Minibinder substitutions against MhpR

The target is the DNA-binding transcriptional activator MhpR, from unclassified Actinomycetota.

Target sequence: MDRLSARAFHALITTARLHVRSMSEALAGSGCHHGQAICLRLLSTRDGATPRELAGLLDVAPPTVSKMLRALEQAGLVERRPDNADRRLTRVHLTSRGRERERKITLAVGRYVDATFGALPERERRDLVRLLDRLGERIAAVGERPDGCRPRSPHPGDDAGDDTPGTRR

Starting binder: DPLLKRIFMRAISLFQQFMAAMGALEKYQDKLMIVDEDDPPDEAERLKAIIKALKALIKKVEAQYDEASKQFLERADKLDKEDQ

A model of the two together, with the target as the first chain:
């Protein structure tokens, strides 16, 4: 085991632990827990999603989504409406309170990013992006070695679906 | 160096325990928020007890990680100086 590589690996996991703890605290201050925050964010970009679509996006069973939506509706954060084209479909919409709650979450994340990453000089932030992108490419390449190759997107941001096992945050 | 490797692997194990415990905490906090009359009568109290135990476990694992991290950095620094 190369000692410099071990130091880099250790630094990465130490930073990841600190990040996970600090993000959890930042989200708690916004009045929502993890699942509710994700649901509100999904609806902020996909207003009018069906409960079935939300269950798929959240990767949870339909009864779990139904309980979550009931709790969000009771809190005044979402509402259910019939679809305009097919009245048998129920579509879920953010209320104005729901949009304000999602805005607070977005602002809390932004403050965290600015207070942590933004505290680094611009050159160091550019180096961090470059080095993490290169490392991510190496990790992805190793994960594909055993079987053969499939084409992958060259941009990490284009693969929001988390198709790489073992690299989740 | 066998000692450095052992400390390094312990830090990785503790990090994995922390990540698993944090994920479980988030899962049970979400479950508590959606408890209703269809669940067993004591379900909310059961979930609160699990959450309390997970928070205590996370605190313990974090302290163990901080100690392992300190040991790793101290050993790595010593070996770097010996190589100079």
């Amino acid at each position: 085991m190369d000692r410099l590589s071990a130091r880099a690996f250790h630094a990465l996991i130490t930073t990841a632990r600190l990040h996970v703890r600090s993000m959890s605290e930042a989200l708690a201050g916004s009045g929502c827990h993890h699942g509710q925050a994700i649901c509100l964010r999904l609806l902020s970009t996909r207003d009018g999603a069906t409960p079935r679509e939300l269950a798929g996006l959240l990767d949870v069973a339909p009864p779990t989504v139904s309980k979550m939506l009931r709790a969000l509706e009771q809190a005044g954060l979402v509402e259910r409406r019939p679809d305009n084209a097919d009245r048998r479909l129920t579509r879920v919409h953010l209320t104005s309170r729901g949009r304000e709650r999602e805005r607070k979450i977005t602002l809390a994340v932004g403050r965290y990013v600015d207070a942590t990453f933004g505290a680094l000089p611009e050159r160091e932030r550019r180096d961090l992006v470059r080095l993490l992108d290169r490392l991510g490419e190496r990790i992805a390449a190793v994960g594909e070695r055993p079987d053969g190759c499939r084409p992958r997107s060259p941009h990490p941001g284009d693969d929001a679906g988390d198709d790489t096992p073992g690299t989740r945050r | 160096d066998p000692l450095l490797k052992r400390i390094f692997m312990r830090a990785i194990s503790l990090f994995q325990q922390f990540m698993a415990a944090m994920g479980a905490l988030e899962k049970y906090q979400d479950k508590l928020m959606i408890v209703d009359e269809d669940d067993p009568p004591d379900e909310a109290e059961r979930l609160k007890a699990i959450i309390k135990a997970l928070k205590a476990l996370i605190k313990k694992v974090e302290a163990q990680y901080d100690e392992a991290s300190k040991q790793f950095l101290e050993r790595a620094d010593k070996l770097d100086k010996e190589d100079q």

All structures here are predicted, and every binding outcome is computed from their interfaces rather than measured.

The double substitution F18M and E62N yields a binder predicted to grip the target about as firmly as the starting design. Both sit in the binder's helices, facing the target's R17. M18 keeps the phenylalanine's contact with R17 but loses V20, and N62 trades salt bridges to the target's R17 and R21 for a hydrogen bond to R17. The start remains the working design.

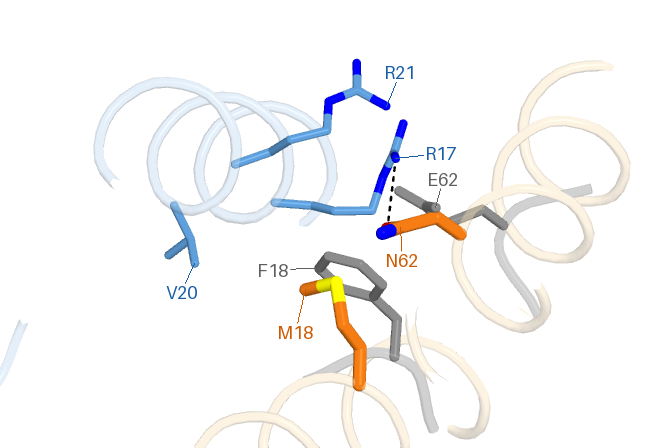
F18M and E62N beside the target's R17, V20 and R21, with old side chains gray, new ones orange and target residues blue. Throughout, dashed lines are the polar contacts of just the one model drawn; a bond that most other predictions lack is treated as absent in the text.

With K31A, the binder is expected to bind just about as strongly. Neither the lysine nor the alanine at this first-helix position makes lasting contact with the target, which probably explains the indifference. The substitution is not kept.

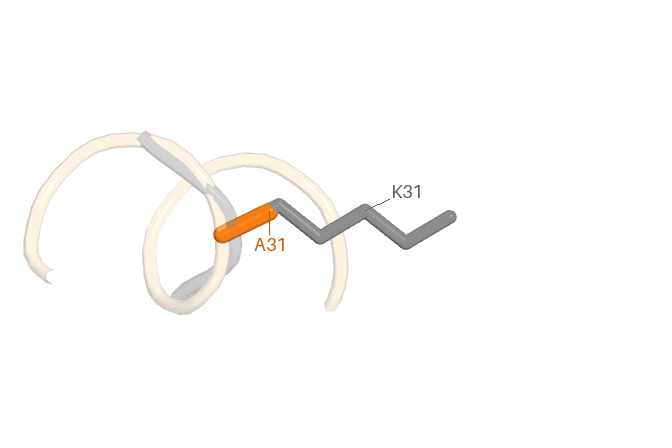
K31A, with no target residue near enough to be drawn.

Should L4K and D30E be adopted, the target is predicted to be held far more weakly. The binder's L4 rests against the target's R3, so lysine there brings two positive charges together, and the binder's L79 and D80 also lose hold of R3. Farther along the first helix, E30 touches the target's G35 without the backbone hydrogen bond that aspartate makes. Repulsion is a plausible cause, but neither substitution is tested alone. Both are dropped.

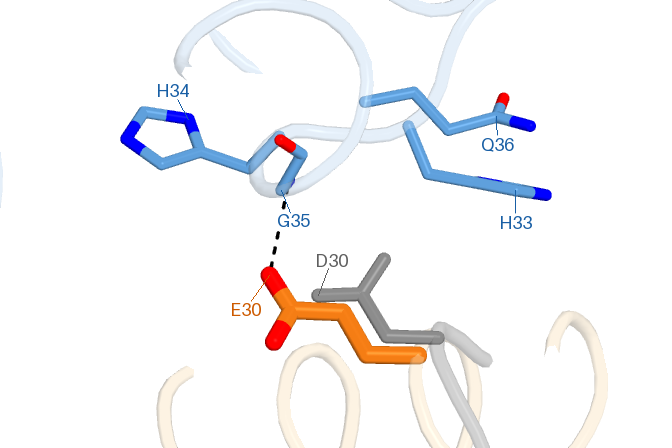
D30E with the target's H33, H34, G35 and Q36.

Incorporating I12T and E62D boosts predicted affinity. The smaller, more polar T12 lies against the target's F9, as isoleucine does, and the shorter D62 preserves both salt bridges to the target's R17 and R21. The only new contact is between the binder's A76 and the target's R7, so the contacts do little to explain the gain. This mutant becomes the working design.

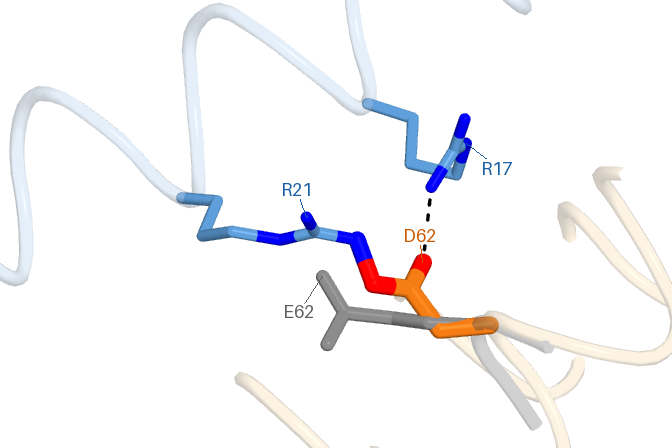
E62D with the target's R17 and R21.

F8K yields a binder whose modelled grip is about as firm as the working design's. F8, early in the binder's first helix, covers the target's M1, A6 and F9, whereas lysine reaches only M1. The ring's additional contacts appear dispensable, but the substitution offers no gain and F8 stays.

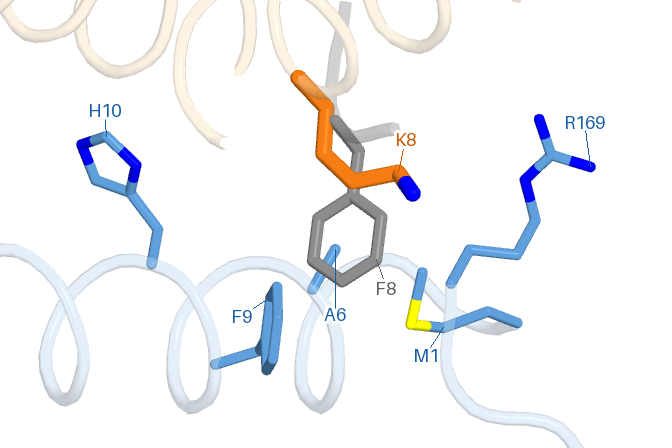
F8K with the target's M1, A6, F9, H10 and R169.

If the binder takes D30L, it is predicted to bind about as strongly. Leucine cannot make the aspartate's hydrogen bond to the backbone of the target's G35, and leans on the target's M68 instead. One kind of contact may compensate for the other. D30 is retained.

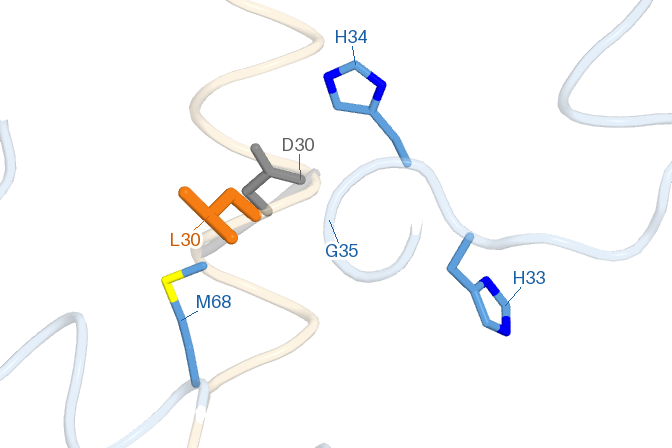
D30L with the target's H33, H34, G35 and M68.

With D30N in place, the target is expected to be held about equally tightly. The neutral amide only grazes the target's H33 and G35. Since the hydrogen bond is lost here with no real replacement, it probably contributes little in the first place. The working design is unchanged.

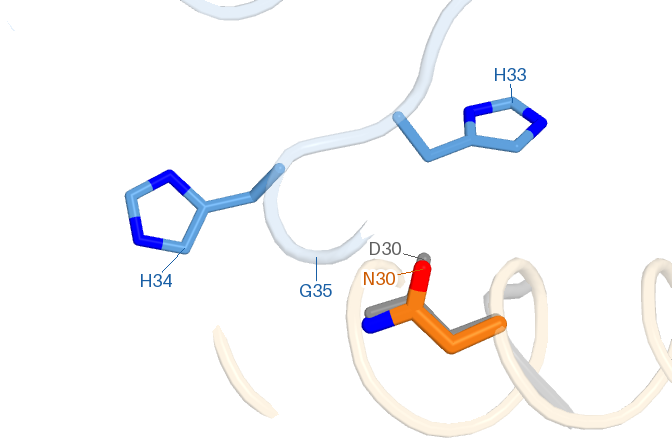
D30N with the target's H33, H34 and G35.

Introducing F15L reduces predicted affinity. From the binder's first helix, F15 spans the target's I13, A16 and R17. Leucine keeps I13 and R17 but no longer reaches A16, which the binder's M19 now touches. The broad aromatic ring likely fills this stretch of target helix better than a smaller branched side chain, and F15 stays.

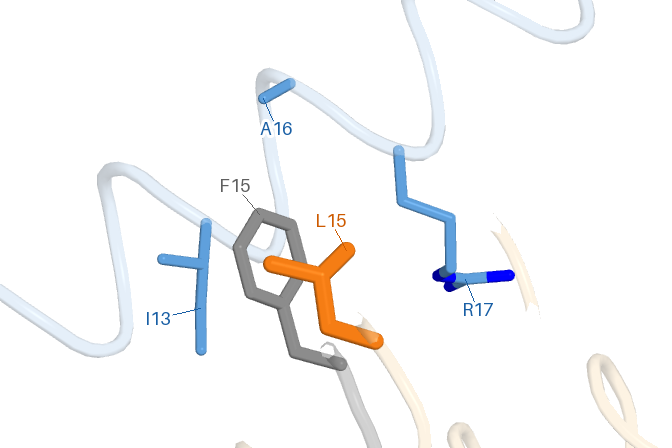
F15L with the target's I13, A16 and R17.

Together, E26D and I34N give a binder predicted to grip about as firmly as the working design. D26 stays against the target's H34 and adds a hydrogen bond to its backbone. Near the end of the binder's first helix, I34 contacts the target's K67 and M68, while the polar N34 contacts K67 and A71. Neither substitution is carried forward.

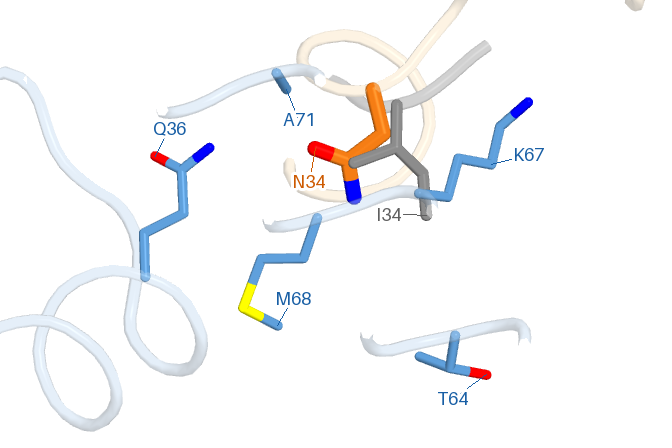
I34N with the target's Q36, T64, K67, M68 and A71.

A binder carrying E26W and A76I is expected to bind about as strongly. W26 keeps the contact with the target's H34, reaches V20 and forms a hydrogen bond to S24. In the second helix, I76 touches the target's R3 as well as R7, but the backbone hydrogen bond to R7 goes. The binder also loses D77's salt bridge to R7 and L73's contact with the target's H10. Gains and losses may cancel, and the pair is set aside.

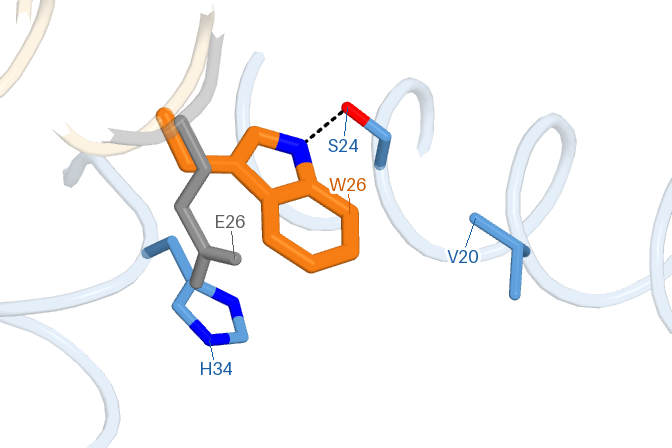
E26W with the target's V20, S24 and H34.

Should D30H and S69Y be adopted, the predicted hold on the target becomes much weaker. H30 gives up the hydrogen bond to the target's G35 and lies against M68. In the second helix, Y69 replaces serine's hydrogen bond to the target's H10 with a bulky ring against H10 and T14. Nearby, the binder's Y65 loses its bond to the T14 backbone, and L73 parts from H10. Because position 30 tolerates leucine and asparagine, crowding at 69 is the likelier cause, though the pair cannot establish that. Both are discarded.

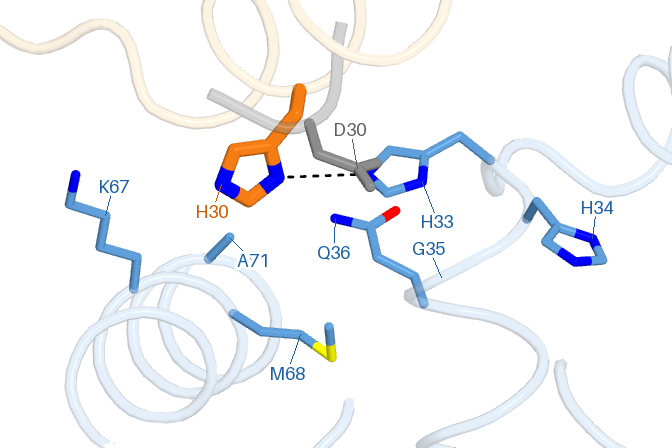
D30H with the target's H33, H34, G35, Q36, K67, M68 and A71.

Incorporating E26D alone leaves predicted affinity essentially unaltered. The shorter acid only brushes the target's H34, where glutamate rests against it, suggesting that this contact matters little. E26 remains.

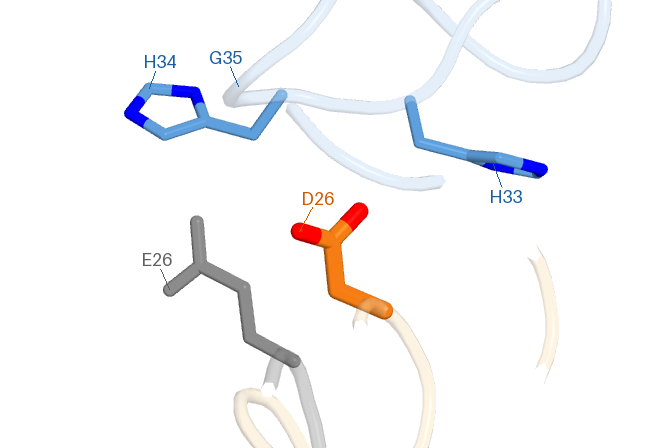
E26D with the target's H33, H34 and G35.

D83E yields a binder with about the same computed grip. At the end of the binder's second helix, either acid forms a salt bridge with the target's R3, so the extra length seems immaterial. The working design keeps D83.

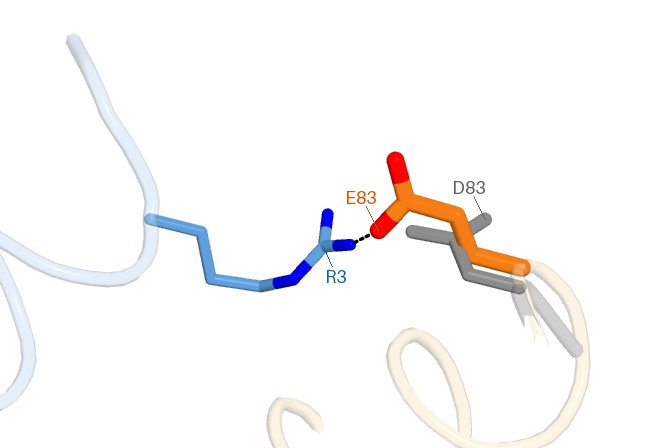
D83E with the target's R3.

If K27E and I34M are made, the binder is predicted to bind about as strongly. Position 27, in the first helix, has no steady contact with the target whichever charge it carries. M34 touches the target's K67 and M68 just as isoleucine does, one hydrophobic side chain standing in for another. Neither is retained.

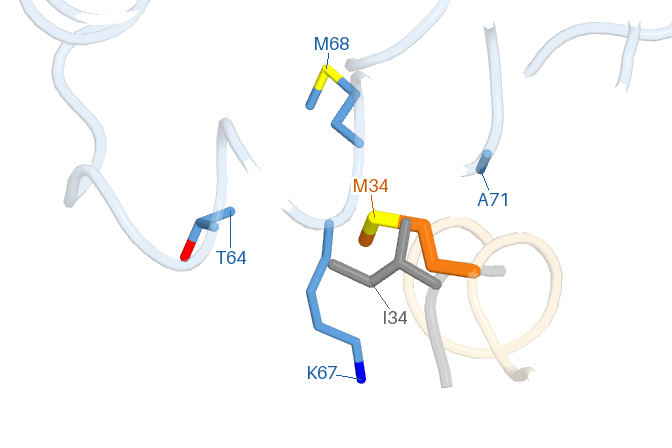
I34M with the target's T64, K67, M68 and A71.

With M33W adopted, the target is predicted to be held more tightly. In the working design, the binder's M33 touches only the target's H33. Tryptophan keeps that contact and extends to the target's G35, Q36, M68, A71 and L72, while the binder's loop residue D36 gains a contact with K67. The large indole appears to fill a partly hydrophobic site that methionine leaves mostly unused. W33 joins T12 and D62 in the working design.

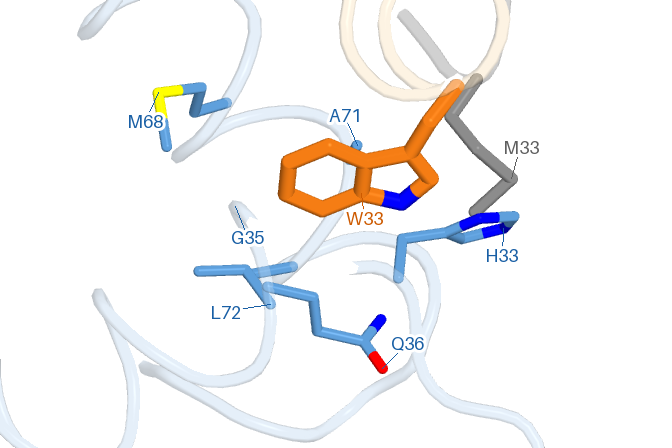
M33W with the target's H33, G35, Q36, M68, A71 and L72.

Incorporating D62E, which restores the original residue, does not appreciably alter predicted affinity. Glutamate forms the same salt bridges to the target's R17 and R21 and also lies along R21, while a few contacts elsewhere lapse. This hints that the earlier gain owes more to I12T than to E62D, although W33 is now present too. D62 stays.

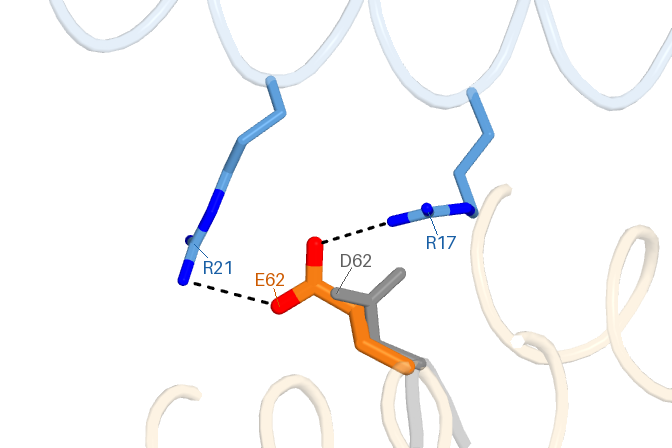
D62E with the target's R17 and R21.

The best design overall carries I12T, M33W and E62D. Its interface is modelled with confidence, and it is predicted to bind far better than the start.

Final binder: DPLLKRIFMRATSLFQQFMAAMGALEKYQDKLWIVDEDDPPDEAERLKAIIKALKALIKKVDAQYDEASKQFLERADKLDKEDQ

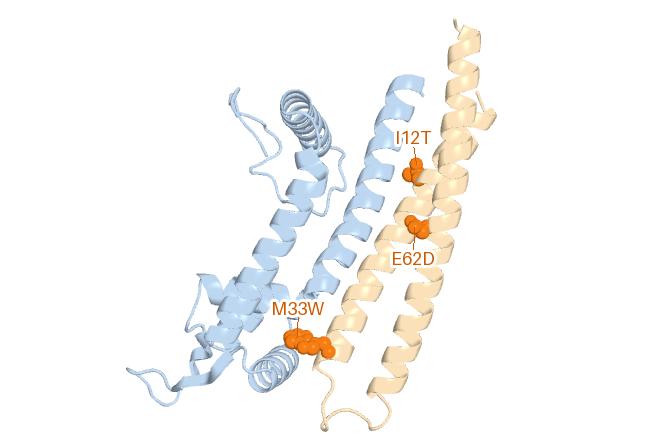
The final complex, with the target pale blue, the binder pale orange and side chains that differ from the start as orange spheres.

The predictions favor a binder that covers the target's helix from R3 to R21 and also fills the site by M68, A71 and L72. The clearest preferences are for aromatic residues at two binder positions: phenylalanine at 15, against the target's I13, A16 and R17, and tryptophan at 33. Threonine at 12, facing the target's F9, is favored on less direct evidence. The binder's Y65 and S69 supply hydrogen bonds to the target's T14 and H10.

The target's side of the interface is rich in positive charge, and the best model meets it with acids: binder positions 77, 80 and 83 toward R3 and R7, 62 and 66 toward R17 and R21, and 36 and 39 toward R70 and K67. Most are untested individually, but aspartate and glutamate serve equally at 62 and 83. Binder positions 8, 26, 27, 31 and 34 tolerate the replacements tried, and 30 accepts leucine or asparagine. The predictions argue against shrinking F15 to leucine and, less certainly because each comes with a change at 30, against a positive charge at 4 or a bulky residue at 69.